Side-chain changes in a nanobody designed against an Acetobacter YraN family protein

The target was a YraN family protein from Acetobacter.

Target sequence: MQRTSHLASRSERGRIAWQSGVNAESVAEQALLSHGWTILLRRARTPAGEIDLVALKDGRLSFIEVKKRQTHTLAVQSISERQRIRIMNGAELLLASHPQWDYDSVAFDVIVVDASNTARRIRDVFWQS

Starting nanobody, numbered sequentially along the chain: QVQLQESGGGLVQAGGSLRLSCAASGRIRVILTFGWYRQAPGKERELVATISLFGSTNYADSVRGRFTIARDNAKNTVYLQMNSLNPEDTAVYYCNAVIKGRGGPGDDDYWGQGTQVTVSS

Co-folded model of the target and the binder:
Amino acid sequence: MQRTSHLASRSERGRIAWQSGVNAESVAEQALLSHGWTILLRRARTPAGEIDLVALKDGRLSFIEVKKRQTHTLAVQSISERQRIRIMNGAELLLASHPQWDYDSVAFDVIVVDASNTARRIRDVFWQS
Amino acid sequence: QVQLQESGGGLVQAGGSLRLSCAASGRIRVILTFGWYRQAPGKERELVATISLFGSTNYADSVRGRFTIARDNAKNTVYLQMNSLNPEDTAVYYCNAVIKGRGGPGDDDYWGQGTQVTVSS
Repeated sequence: MQRTSHLASRSERGRIAWQSGVNAESVAEQALLSHGWTILLRRARTPAGEIDLVALKDGRLSFIEVKKRQTHTLAVQSISERQRIRIMNGAELLLASHPQWDYDSVAFDVIVVDASNTARRIRDVFWQS
Repeated sequence: QVQLQESGGGLVQAGGSLRLSCAASGRIRVILTFGWYRQAPGKERELVATISLFGSTNYADSVRGRFTIARDNAKNTVYLQMNSLNPEDTAVYYCNAVIKGRGGPGDDDYWGQGTQVTVSS
């Protein structure tokens, strides 16, 4: 449930986003920033692979994968088991190397950016809360 | 402030199985790592198994393939399924939890009081 469309549509960047060169990760980042998230890392490289975004809001630390799709309809698909393991291993390494991060909970979220550069966040894709 | 309570220990014949549980209670932000350690009389405490917040596990060579660690994050509980037990597994088993503290490398370690496992031949 629960992602709102206003994450993506508030700024002049919506008009610019149709231009060549705008990528889904930038759209997702701007949507998060506009909704009060702090971006801790971008394109974080680990021995287990790369994590697109790490962000924090209200004590919730989220490891975020950004996906580009024609529509959000397919966005509710689960991440593959192999991708899930890779993301979780990378997140574990990042948590260990960043003990200074001050959080109360950890989550894995997916942000889907559609052809209109509208971002929707799908919460807790790995865990049942 | 945080307490760890082990259960499930006891006496079992060689080849048998036991399942240990450890529940964490108190003020808990997030448990980063659960672990099981054991100490036989006259020996140093040794690692048996760990499990991370995300389910990544590590096992001592002596128990790999026979023991399985699992955690239930909703209940703040860790389990150790011990199969194919032999007398060398006899020890006091201790639960450990590393729990997120406030910033810096000093996350807090907590230990249970231990539960006895005795494997008779």

All complex structures, and the binding effects judged from them, were computed rather than measured.

Changing binder arginine 29 to tyrosine, arginine 102 to methionine and glycine 103 to serine probably impaired binding severely, according to the prediction. In the starting template, Arg29 of CDR1 formed salt bridges with target Asp102 and Asp104 and a hydrogen bond to the backbone of target Tyr103, while the other two residues only grazed the surface. The variant could not be placed reliably, so the lost charge beside the aspartates was only a possible cause.

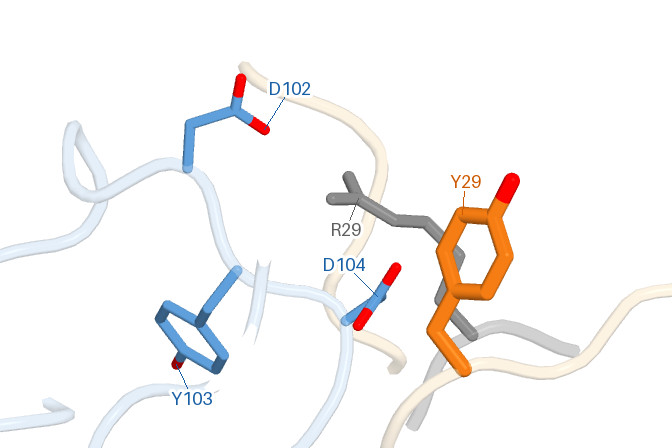
Arginine 29 to tyrosine, with the old side chain in gray, the new one in orange and target Asp102, Tyr103 and Asp104 in blue. These views use one predicted model apiece and draw its polar contacts as dashes; the discussion ignores those that don't recur across predictions.

Changing lysine 100 to arginine and glycine 104 to valine, both in CDR3, was predicted to weaken binding. Binder Lys100 had hydrogen-bonded to the target backbone at Pro99 and Trp101 and rested against Tyr103. Arginine bonded instead to target Leu95, Trp101 and Tyr103, and the valine made no lasting contact. These contacts did not explain the decline, and the template was retained.

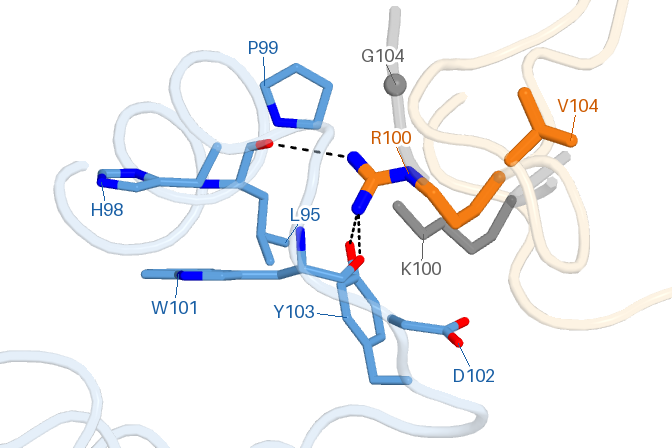
Lysine 100 to arginine and glycine 104 to valine, with target Leu95, Pro99, Trp101 and Tyr103.

With valine 30 changed to isoleucine and valine 98 to leucine, the binder was expected to bind more strongly. In CDR1, Val30 had touched only target Tyr103, whereas the longer Ile30 also reached Asp104 and Ser105. Binder position 98 stayed clear of the target in both forms. The broader packing was thus the likelier cause, although neither change was tested alone. This variant became the template.

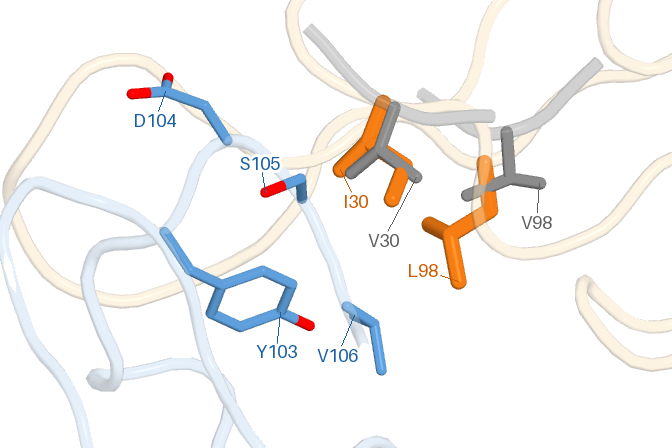
Valine 30 to isoleucine and valine 98 to leucine, with target Tyr103, Asp104 and Ser105.

Changing leucine 53 to tryptophan and lysine 100 to phenylalanine probably impaired binding greatly in the modelled complex. Leu53 of CDR2 had lain against Val106 on a target strand, where tryptophan may have been too bulky, and a phenylalanine ring could not supply the hydrogen bonds of binder Lys100. No dependable structure emerged to distinguish these explanations.

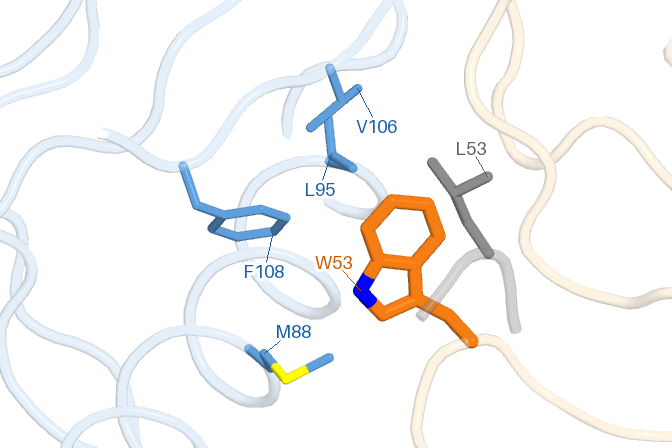
Leucine 53 to tryptophan, with target Met88, Leu95, Val106 and Phe108.

The combination of arginine 29 to lysine, isoleucine 99 to glycine and glycine 104 to leucine was predicted to strengthen binding. Lys29 kept the salt bridge to target Asp102 but exchanged the other polar bonds for packing against Tyr103 and Asp104. Neither changed CDR3 residue engaged the target, yet binder Asp107 now settled against target Pro99, perhaps because glycine let the loop rearrange. No single change could be credited, and all three passed into the template.

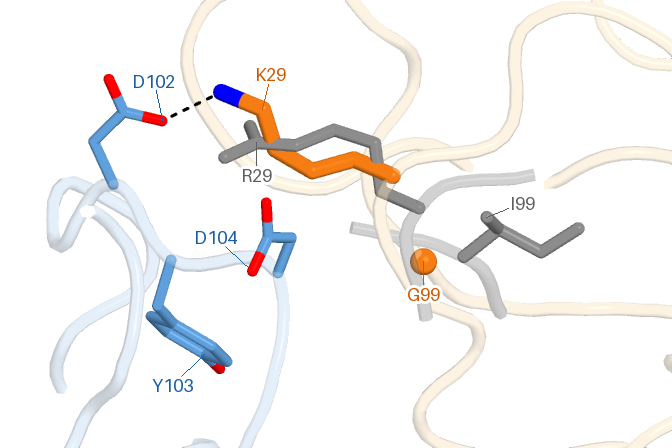
Arginine 29 to lysine and isoleucine 99 to glycine, with target Asp102, Tyr103 and Asp104.

Bearing serine 52 to leucine and phenylalanine 54 to tryptophan, the binder was computed to bind less strongly. Leucine still touched Glu92 on the target helix but could not replace serine's hydrogen bond to it. Binder Phe54 had occupied a largely hydrophobic site formed by target Ala91, Glu92, Leu95, Val106, Phe108 and Trp127. Tryptophan gained Met88 there but lost Ala91, Leu95 and Trp127, suggesting a poorer fit.

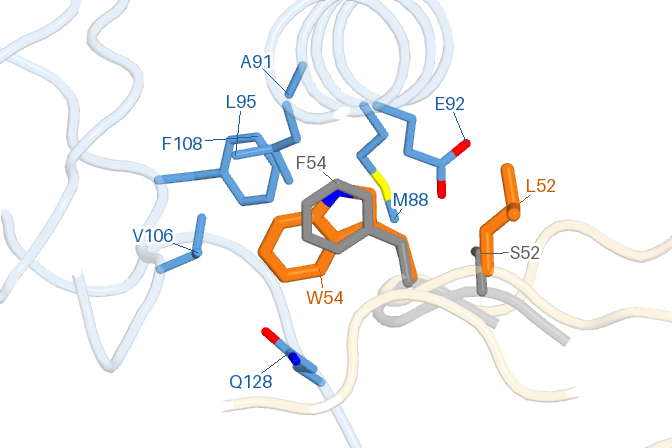
Phenylalanine 54 to tryptophan and serine 52 to leucine, with target Met88, Glu92, Leu95 and Phe108.

Judging by the prediction, changing leucine 32 to threonine, phenylalanine 54 to tyrosine and glycine 106 to isoleucine probably impaired binding badly. Binder Leu32 had leaned on target Tyr103, and Gly106 had brushed target Pro99. Threonine and tyrosine each brought a hydroxyl group to a nonpolar contact, where burial may have been costly, but the variant's placement was too uncertain to confirm this.

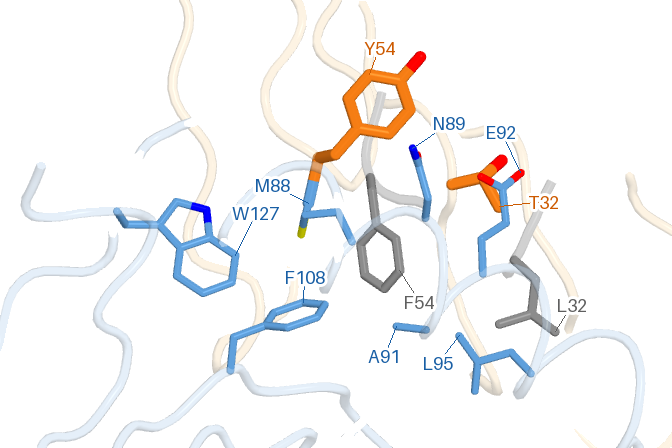
Phenylalanine 54 to tyrosine and leucine 32 to threonine, with target Ala91, Leu95, Phe108 and Trp127.

Changing lysine 100 to arginine, arginine 102 to leucine and aspartate 107 to glycine was predicted to weaken binding sharply. Arg100 merely rested on target Pro99, without lysine's backbone hydrogen bonds, and the other new residues held no contact. Binder Ile30 also lost target Asp104 and Ser105. Arginine at position 100 had now accompanied two declines, suggesting a preference for lysine without isolating it.

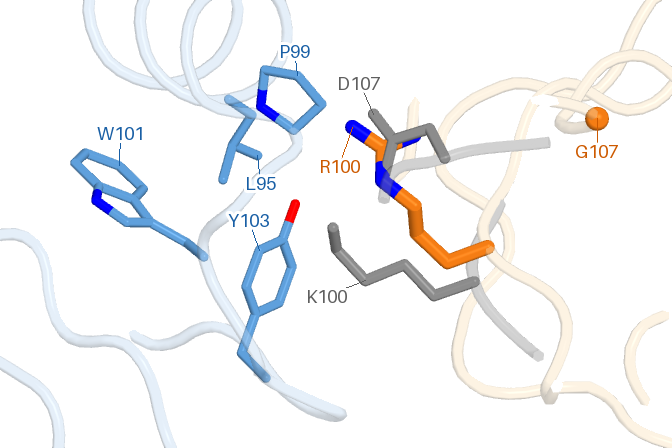
Lysine 100 to arginine and aspartate 107 to glycine, with target Pro99, Trp101 and Tyr103.

With isoleucine 30 changed to arginine and serine 52 to asparagine, the binder was expected to bind much less strongly. A long, charged side chain replaced compact packing along target Tyr103 to Ser105, and a larger amide replaced the hydroxyl bonded to target Glu92. Either might have disturbed the fit, but no trustworthy complex was obtained.

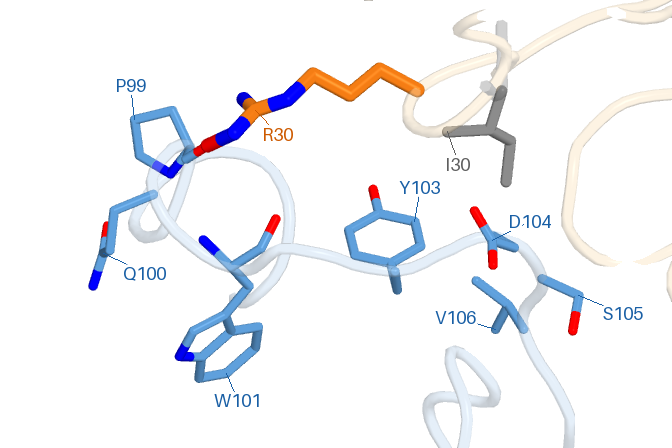
Isoleucine 30 to arginine, with target Tyr103, Asp104 and Ser105.

In the model, changing leucine 53 to threonine and serine 56 to glycine probably impaired binding. Thr53 still met target Val106, Gly56 remained peripheral, and binder Phe54 even gained target Phe63. The contacts offered no clear explanation, although threonine presented less nonpolar surface than leucine.

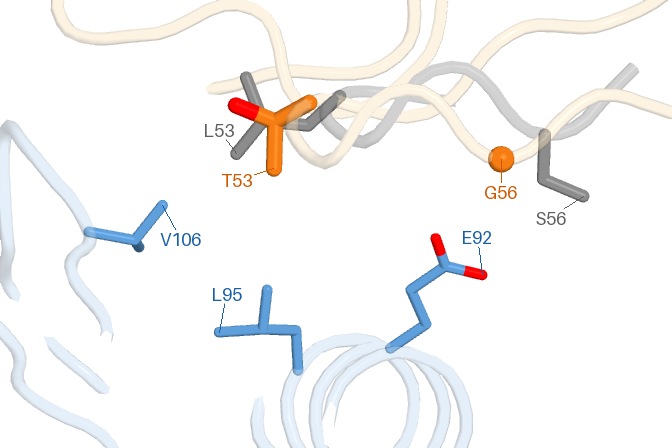
Leucine 53 to threonine and serine 56 to glycine, with target Glu92, Leu95 and Val106.

Changing glycine 106 to tyrosine and aspartate 107 to isoleucine was predicted to weaken binding greatly. As before, binder position 106 skimmed target Pro99 and position 107 lay against it, so the contacts did not account for the loss. The bulkier residues may have restricted the shape of CDR3.

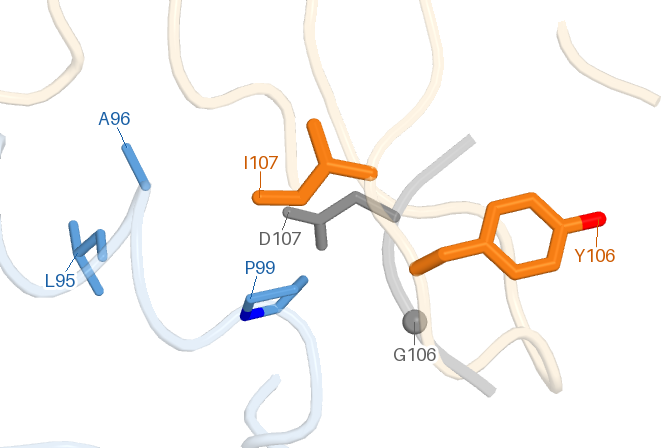
Aspartate 107 to isoleucine and glycine 106 to tyrosine, with target Leu95, Ala96 and Pro99.

Bearing threonine 33 to arginine, serine 56 to arginine and glycine 99 to leucine, the binder was computed to bind far less strongly. Arg56 nevertheless gained a salt bridge to target Glu92 and a hydrogen bond to Asn89. Binder positions 33 and 99 remained out of contact, while Lys29 slipped off target Tyr103. Indirect effects on the loops may have outweighed the new polar bonds.

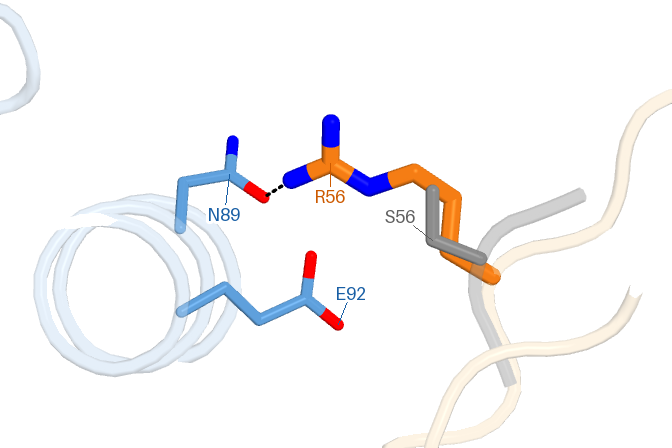
Serine 56 to arginine, with target Asn89 and Glu92.

Changing both leucine 32 and phenylalanine 54 to isoleucine probably impaired binding, the calculation indicated. Ile32 scarcely reached target Tyr103, and Ile54 gained target Met88 but lost Ala91, Leu95, Val106 and Trp127. Since both replacements were hydrophobic, shape and reach appeared to matter too.

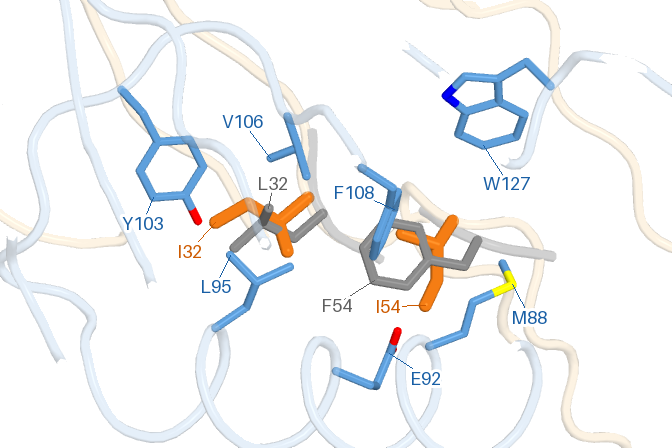
Phenylalanine 54 and leucine 32 to isoleucine, with target Met88, Leu95, Tyr103 and Phe108.

Changing isoleucine 30 to histidine and serine 56 to lysine was predicted to weaken binding severely. His30 hydrogen-bonded to the backbone of target Tyr103 but gave up Asp104 and Ser105, and Lys56 stayed marginal. Although binder Lys29 gained a salt bridge to target Asp104, Leu32 and Lys100 both parted from target Tyr103. Added polar bonds apparently did not compensate for lost packing.

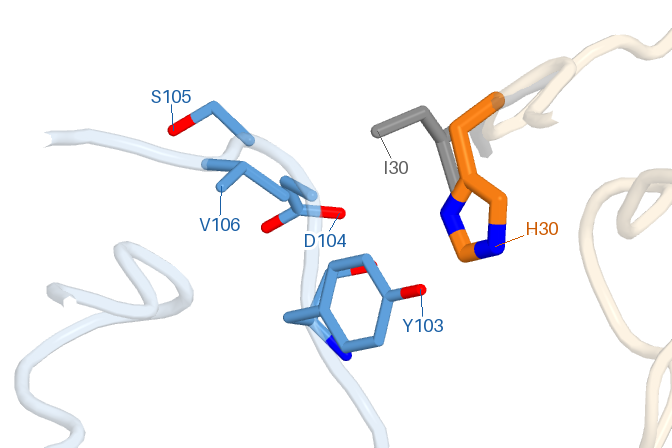
Isoleucine 30 to histidine, with target Tyr103, Asp104 and Ser105.

With isoleucine 30 changed to glutamine, leucine 32 to phenylalanine and glycine 106 to leucine, the binder was expected to bind much less strongly. Its position on the target was unresolved. A polar amide and a large ring may have spoiled the aliphatic packing around target Tyr103, and losing the glycine may have constrained CDR3.

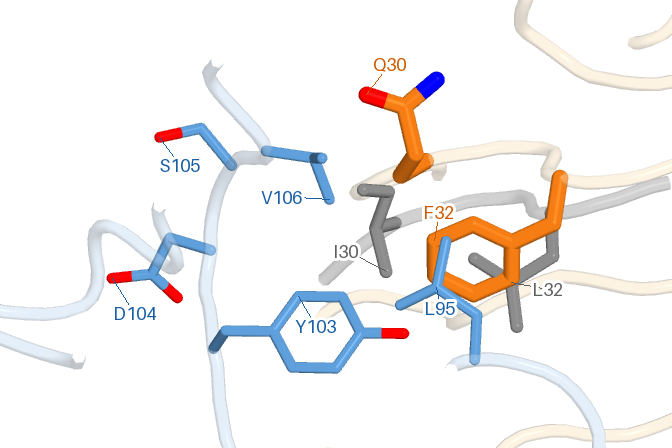
Isoleucine 30 to glutamine and leucine 32 to phenylalanine, with target Leu95, Tyr103, Asp104 and Ser105.

The best design therefore carried arginine 29 to lysine, valine 30 to isoleucine, valine 98 to leucine, isoleucine 99 to glycine and glycine 104 to leucine. Its interface was modelled with confidence, and its predicted binding was far better than that of the starting nanobody.

Final sequence: QVQLQESGGGLVQAGGSLRLSCAASGRIKIILTFGWYRQAPGKERELVATISLFGSTNYADSVRGRFTIARDNAKNTVYLQMNSLNPEDTAVYYCNALGKGRGLPGDDDYWGQGTQVTVSS

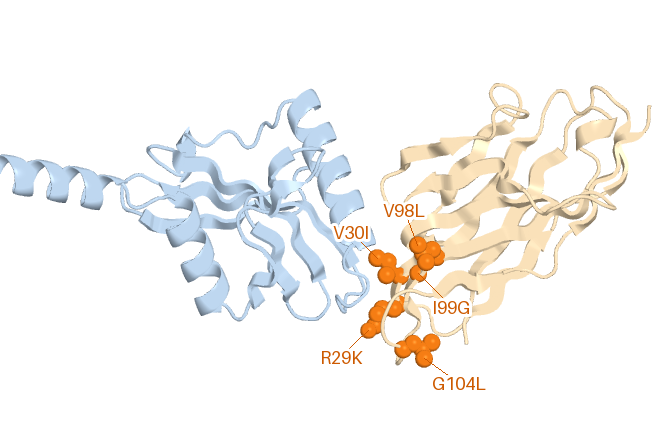
The final complex, with the target in pale blue, the binder in pale orange and the side chains that differ from the start as orange spheres.

Against this target, the predictions favored a binder that engaged two neighboring patches. At the target's helix and strand, they favored phenylalanine at binder position 54, leucine at 53 and a small hydrogen-bond donor at 52 facing Glu92. Around the target's Tyr103 loop, they favored a positive charge at binder position 29, isoleucine at 30, leucine at 32 and lysine at 100 to bond with the backbone. In CDR3, they favored keeping Gly99 and Gly106, with Asp107 against target Pro99. They disfavored resizing Phe54, placing polar residues at the packing positions, and adding polar bonds at the expense of packing on target Tyr103. Because every variant combined changes, each preference remained an inference.